The starting design is a nanobody set against two helical stretches of an HMA domain-containing protein from a Flavobacteriales bacterium. Every structure and binding outcome here comes from computation, with no experiment behind it.

Target sequence: MFSRLFHKGVWIALVLCSTVPVAAQEGRHQVQAVVDGVRSPQHAHQAAVLIRQLPGVDMGRVDHNTRNLLLHLDPASPVTQAQLEQVIAPLGMSLRCYRRGPIDGTPFRHLDPRTCGQAPADR

Starting nanobody: QVQLVESGGGLVQPGGRLRLSCAASGFAFPLYYIQWYRQSPGTERELVAAILIPFGLTDYGDSVKGRFTISRDNAKTTVYLEMNSLKPEDTATYYCSALRKEDQYWGRGTQVTVSS

Predicted complex (target, then binder):
Amino acid sequence: MFSRLFHKGVWIALVLCSTVPVAAQEGRHQVQAVVDGVRSPQHAHQAAVLIRQLPGVDMGRVDHNTRNLLLHLDPASPVTQAQLEQVIAPLGMSLRCYRRGPIDGTPFRHLDPRTCGQAPADR
Amino acid sequence: QVQLVESGGGLVQPGGRLRLSCAASGFAFPLYYIQWYRQSPGTERELVAAILIPFGLTDYGDSVKGRFTISRDNAKTTVYLEMNSLKPEDTATYYCSALRKEDQYWGRGTQVTVSS
């Protein structure tokens, strides 16, 4: 462990050499979920406009064809799954397979609405 | 049951201002998506503005952004549409609508006419 935070003369070298800012590299979180009840691209757009106004959301999409929801959030954003569900419920929508985590450079992959939440192929 | 009553429509000159009201009642839950739609003869209804109660999240049609403002009273029983810088193309019947899950309710509409 490096004492890079408060020690003189050492912290500069740590900053230059480091992938230490992996968590600080993006400084953002991603939410991904499946949205049930999306009837059209216009309907999906209505949901996205509301979601983008939630605190700390800097990108939000709802896709009618893939039925995926994707958000990019400030890590400090207080947005919860329950709050997202309340925002979209009046539109007749609901969420499944909700996950939130840091954006870490892993290639993006859509959730499959037919299989998300299924147990691994195990006997 | 759910009831929606619009008021505040009328005749106004171009550049003028109107405020429409939608008095909403009969909701069993505190969460509503209240919308204003408008329709001119020979056209499809178009979304003008919407507000998600109680969060206050809003949406606006592109043609009215910056000119119209949707809001609610503190008691959350009336939704307003403040219309500024009115143009002849804003002439339409304006409808209040409430959406909750898969149920959609409509008022009878109020006429707005923008004409010299």
């Amino acid at each position: 462990m490096f004492s890079r935070l408060f020690h003189k003369g050492v912290w500069i070298a740590l900053v230059l050499c480091s992938t230490v800012p992996v968590a600080a590299q993006e400084g953002r979180h991603q939410v991904q979920a499946v949205v049930d009840g999306v009837r059209s691209p216009q309907h999906a757009h209505q949901a996205a406009v509301l979601i983008r106004q939630l605190p700390g959301v800097d990108m939000g999409r709802v896709d009618h064809n893939t039925r995926n929801l994707l958000l990019h959030l400030d890590p400090a954003s207080p947005v919860t799954q329950a709050q997202l569900e309340q925002v979209i419920a009046p539109l007749g929508m609901s969420l499944r397979c909700y996950r939130r985590g840091p954006i870490d450079g892993t290639p993006f992959r859509h959730l499959d609405p037919r299989t998300c939440g299924q147990a691994p192929a195990d006997r | 049951q759910v009831q929606l009553v619009e008021s505040g429509g009328g005749l106004v000159q171009p550049g003028g201002r109107l405020r429409l009201s939608c008095a909403a009642s009969g909701f069993a839950f505190p969460l509503y998506y209240i919308q204003w739609y408008r329709q001119s003869p020979g056209t499809e209804r178009e979304l003008v503005a919407a507000i998600l109660i109680p969060f206050g999240l809003t949406d606006y049609g592109d043609s009215v952004k910056g000119r119209f403002t949707i809001s609610r009273d503190n008691a959350k029983t009336t939704v307003y549409l403040e219309m500024n810088s009115l143009k002849p193309e804003d002439t339409a019947t304006y409808y209040c609508s409430a959406l909750r899950k898969e149920d959609q309710y409509w008022g009878r509409g109020t006429q707005v006419t923008v004409s010299s």

Numbering runs sequentially along each chain rather than by an antibody scheme. In CDR1, L31 rests on the target's Q86 and P90, and Y33 on its L50 and L91. In CDR2, L52 meets target V87 and P90, F55 meets Q86, L57 spans L50, Q53 and V87, and D59 lies against V49, while the T58 backbone hydrogen bonds to Q53. In CDR3, L99 touches target L91, and K101 forms a backbone-to-backbone hydrogen bond with P90. Each round makes replacements in the reference, the best design so far, and is compared with it.

Round 1 combines L31I in CDR1 with K101Q in CDR3, and the pair is predicted to bind worse. I31 keeps the contacts with target Q86 and P90, and Q101 keeps the backbone bond while adding a contact with G92. The binder's L99, however, loses target L91. That lost nonpolar packing may be the cost, but it can't be assigned to either replacement.

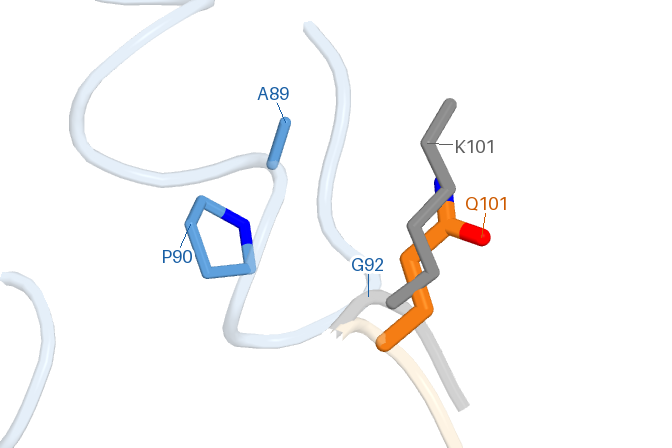
K101Q beside target A89, P90 and G92, with the old side chain gray, the new one orange and the target's residues blue. Dashes in these pictures mark polar contacts in a single prediction; some don't hold up in repeat predictions, and the text doesn't count them.

Round 2 tries F55Y in CDR2, and predicted binding is essentially unchanged. The ring still lies against target Q86, and tyrosine adds a hydrogen bond to it. Such a bond may gain little if both groups could already bond to water. The reference keeps F55.

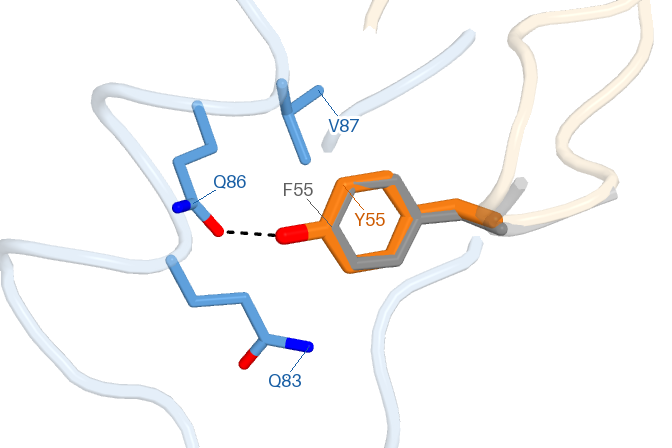
F55Y with target Q83, Q86 and V87.

In round 3, F55I comes with L99Y in CDR3, and the model makes this variant far less likely to bind. It finds no reliable placement, so there are no new contacts to read. Removing the ring beside target Q86 could be responsible, as could adding a bulky one beside L91.

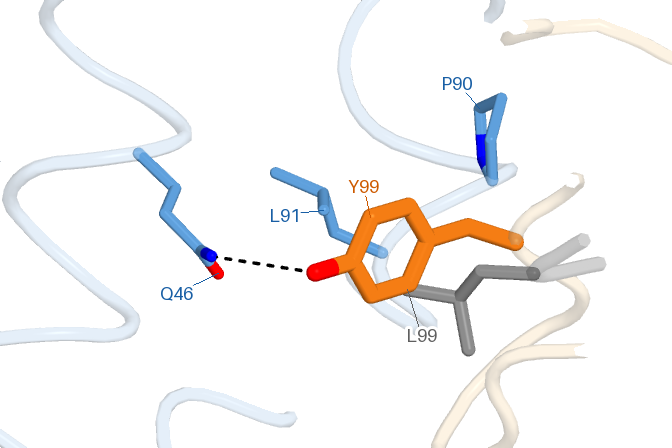
L99Y with target Q46, P90 and L91.

Round 4 makes two CDR2 replacements, L52V and L57K, which are predicted to destabilize the complex severely. The binding arrangement becomes uncertain. Between them, the two leucines cover the target's L50, Q53, V87 and P90. Shortening one and charging the other plausibly spoils a largely nonpolar fit, though their shares are unknown.

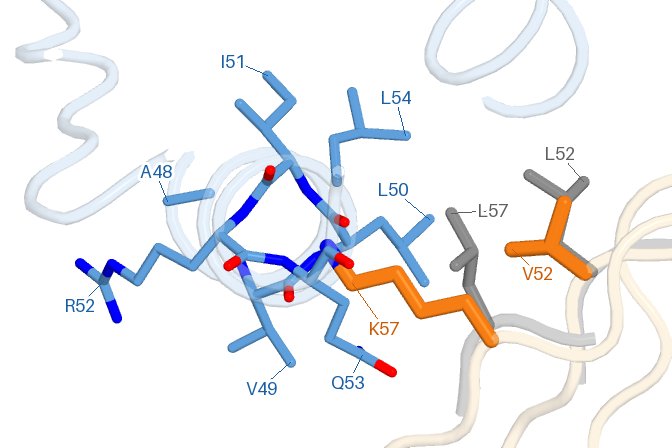
L57K and L52V laid onto the earlier design's pose, near target V49, L50, Q53 and L54.

T58L, in CDR2, is round 5, and it is predicted to bind about as well as the reference. Both residues hydrogen bond to target Q53 through the backbone, which probably explains why the side chain matters little. T58 stays.

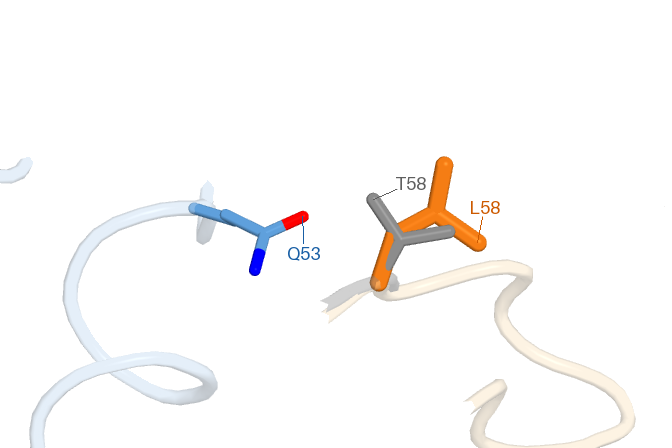
T58L next to target Q53.

Round 6 tests L57Y alone, and the nanobody is predicted to bind much worse. No dependable complex emerges. Leucine sits among target L50, Q53 and V87, and a long, flat ring with a polar tip presumably suits that space poorly.

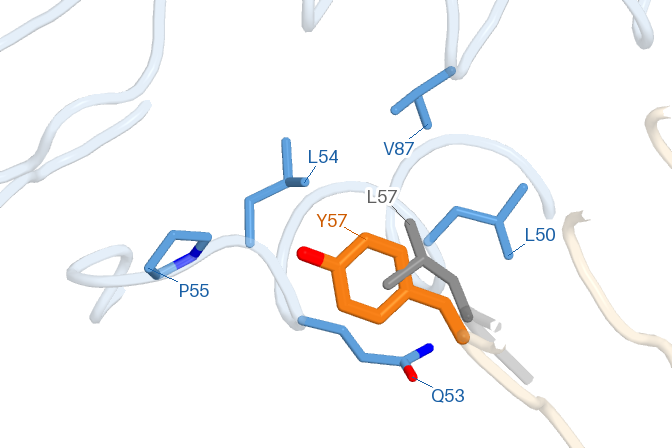
L57Y laid onto the earlier design's pose, among target L50, Q53, L54 and V87.

Round 7 pairs P54I and F55G in CDR2, leaving the design far less likely to bind, by the model. The prediction fails to settle on an orientation. The binder's P54 has no steady target contact, whereas F55 covers target Q86. Glycine removes that surface, and both replacements could loosen the loop, so the cause is unresolved.

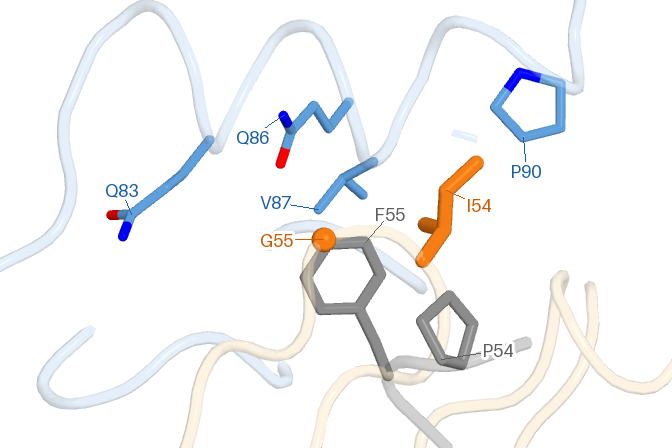
P54I and F55G with target Q83, Q86, V87 and P90.

With L99G alone in round 8, the complex is predicted to be greatly destabilized. The nanobody can no longer be positioned with any certainty. Glycine removes the side chain that meets target L91 and makes CDR3 more flexible, so leucine may supply both packing and loop support.

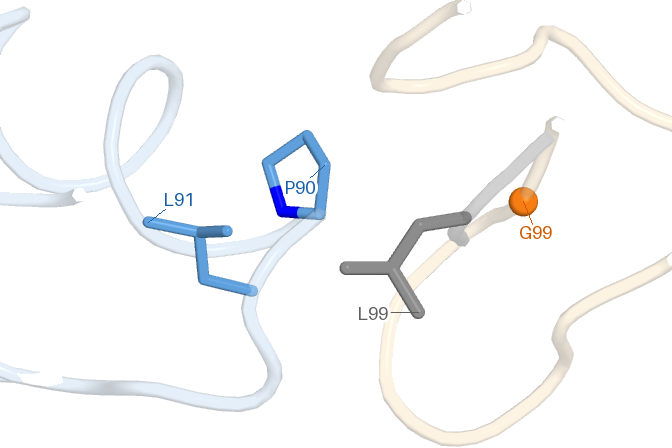
L99G laid onto the earlier design's pose, beside target P90 and L91.

Round 9 combines Y33L in CDR1 with P54I in CDR2, and the result is predicted to bind far better. Where tyrosine presses against target L50 and L91, L33 only grazes L50, P90 and L91, and I54 just brushes Q86. The binder's F55 now reaches target Q83 and V87 as well as Q86, while L31 and L99 lose their firm contacts.

One reading is that the nanobody settles differently and seats F55 more fully, although the contacts don't clearly account for so large a gain. Neither replacement can take the credit alone. Both carry forward into the new reference.

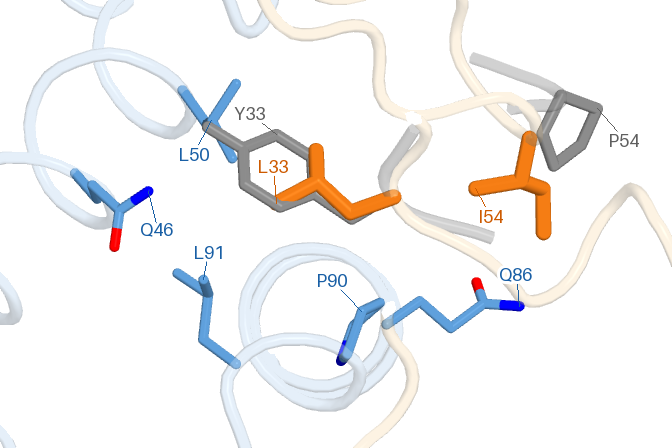
Y33L and P54I with target Q46, L50, Q86, P90 and L91.

Round 10 brings I54L together with L99Y, and this variant is predicted to bind much worse. Its placement is too uncertain to interpret. In the reference, I54 lightly touches target Q86, and L99 skims P90 and L91. Tyrosine at 99 has now featured in two large losses, which casts suspicion on it, but each time another replacement came along.

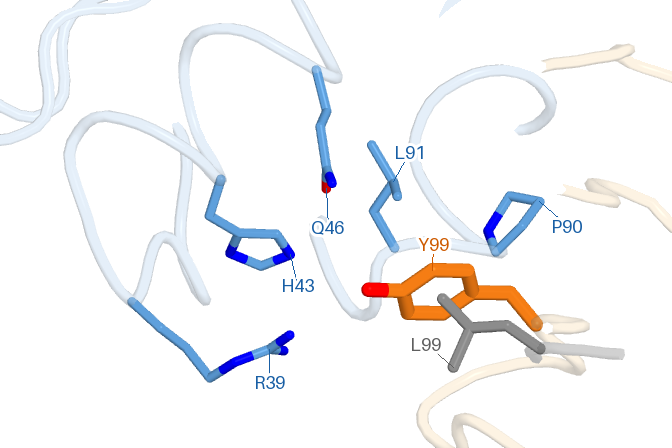
L99Y with target R39, H43, Q46, P90 and L91.

In round 11, L33M makes the design less likely to bind, by the model. Methionine rests firmly on target L91, in place of leucine's light touches on L50, P90 and L91. The contacts alone don't explain the decline, though ordering a more flexible side chain may carry a cost.

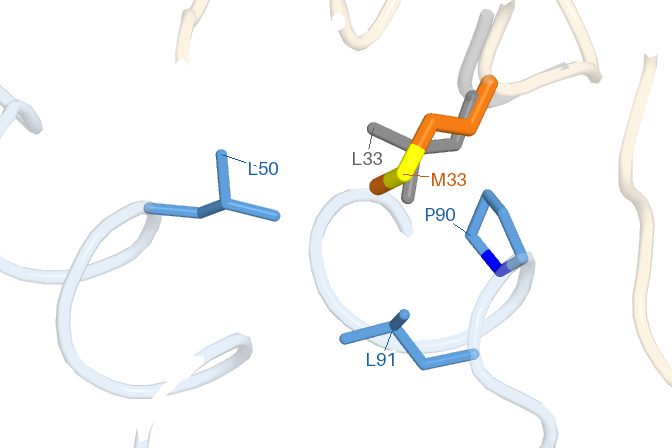
L33M with target L50, P90 and L91.

Round 12 tries L33P and T58V, which are predicted to destabilize the complex sharply. No trustworthy binding geometry results. Proline constrains the backbone and lacks an amide hydrogen, so it could distort CDR1 near target L91. Position 58 accepts leucine in round 5, making proline the likelier cause, but valine's effect on the backbone bond to target Q53 is untested in isolation.

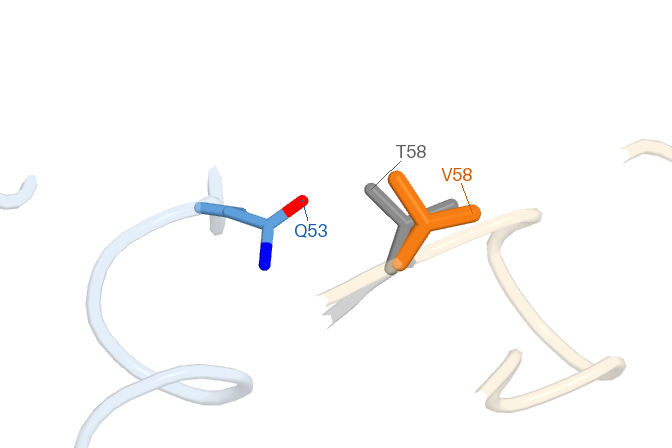
T58V laid onto the earlier design's pose, next to target Q53.

L31N and F55L make up round 13, and together they are predicted to bind worse. N31 brushes target P90 just as leucine does. L55 only skims target L54, Q86 and V87, where phenylalanine lies firmly across Q83, Q86 and V87. The binder's L33 and L99 gain contact with target L91, and I54 with Q86, without making up the difference. Losing the broad ring is a plausible cause, though N31 may contribute.

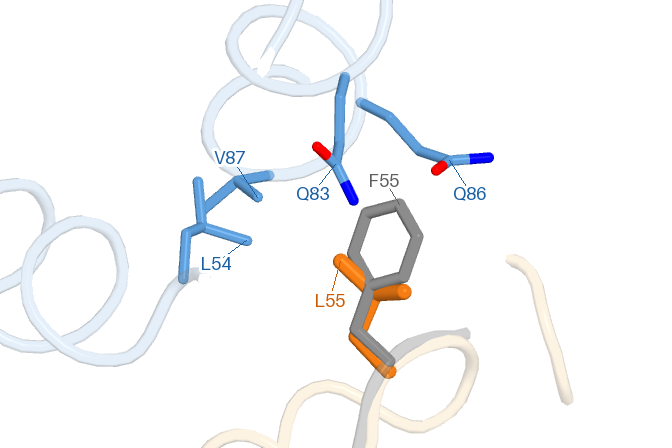
F55L with target L54, Q83, Q86 and V87.

Round 14 introduces K101G in CDR3, which is predicted to stabilize the complex. The backbone bond to target P90 survives, and lysine's contact with G92 disappears. Glycine may let the loop make that bond more comfortably, or spare it the cost of confining a long, charged side chain. G101 joins L33 and I54 in the reference.

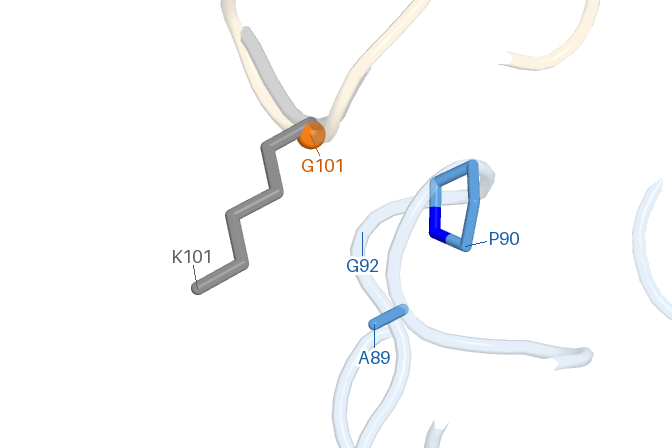
K101G with target A89, P90 and G92.

Round 15 tests L57W, and the model rates the nanobody far less likely to bind. It offers no convincing docked arrangement. Tryptophan is hydrophobic but much larger than leucine, so, together with L57Y, this suggests limited room among target L50, Q53 and V87.

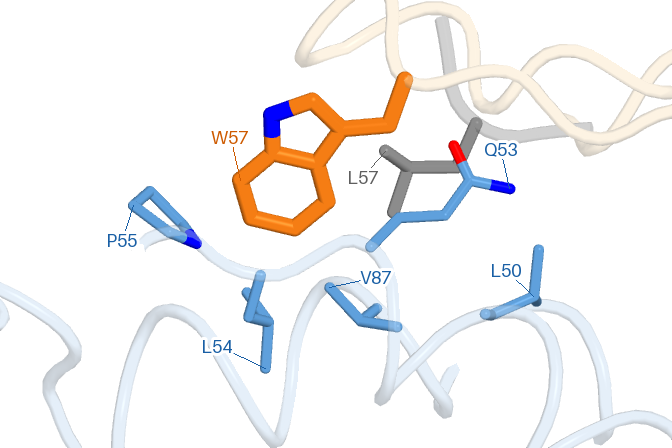
L57W among target L50, Q53, L54 and V87.

Round 16 combines L33R with L57V, and the pair is predicted to bind far worse. The complex is again poorly defined. Arginine puts a charge where L33 now rests on target L91, and valine may be too short to bridge target L50 and V87. Either could account for the loss.

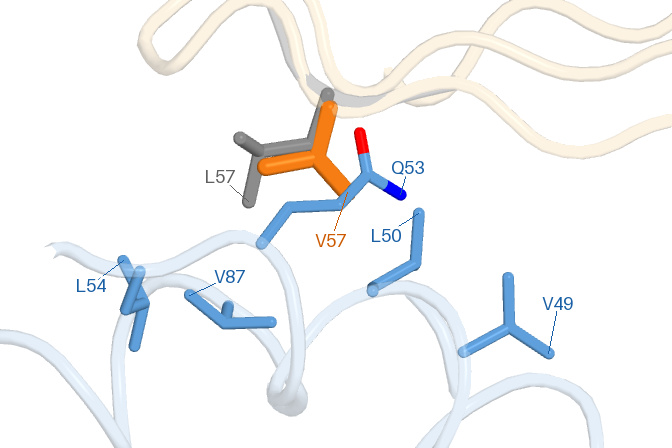
L57V laid onto the earlier design's pose, near target V49, L50, Q53 and V87.

The best design overall is the round 14 reference, carrying Y33L, P54I and K101G. It has a confidently modelled interface and is predicted to bind far better than the start.

Final nanobody: QVQLVESGGGLVQPGGRLRLSCAASGFAFPLYLIQWYRQSPGTERELVAAILIIFGLTDYGDSVKGRFTISRDNAKTTVYLEMNSLKPEDTATYYCSALRGEDQYWGRGTQVTVSS

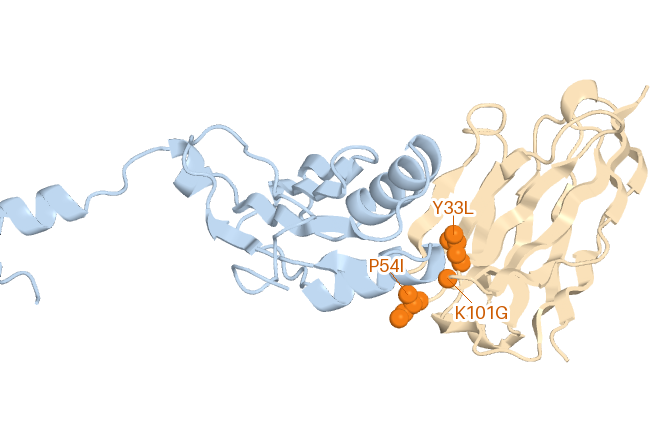
The whole final complex, with the target pale blue, the binder pale orange and the side chains that differ from the start as orange spheres.

For this target, the predictions favor medium-sized nonpolar side chains over the patch formed by its L50, V87, P90 and L91. On the binder, that means L52 against V87 and P90, L57 among L50, Q53 and V87, and L99 against P90 and L91. Leucine is also preferred at 33, facing target L91, with its benefit seen only alongside I54. Position 55 appears to want an aromatic ring, which in the final design spans target Q83, Q86 and V87.

Backbone hydrogen bonds from binder position 58 to target Q53, and from 101 to P90, complete the interface, along with D59 against V49. Threonine and leucine fare alike at 58, while glycine is favored over lysine at 101.

The clearest things to avoid, by these predictions, are large aromatics at 57 and glycine at 99, with a smaller penalty for methionine at 33. Charge at 33 or 57, proline at 33, valine at 52 or 57, tyrosine at 99 and loss of the ring at 55 also look unfavorable, though that evidence comes only from paired replacements.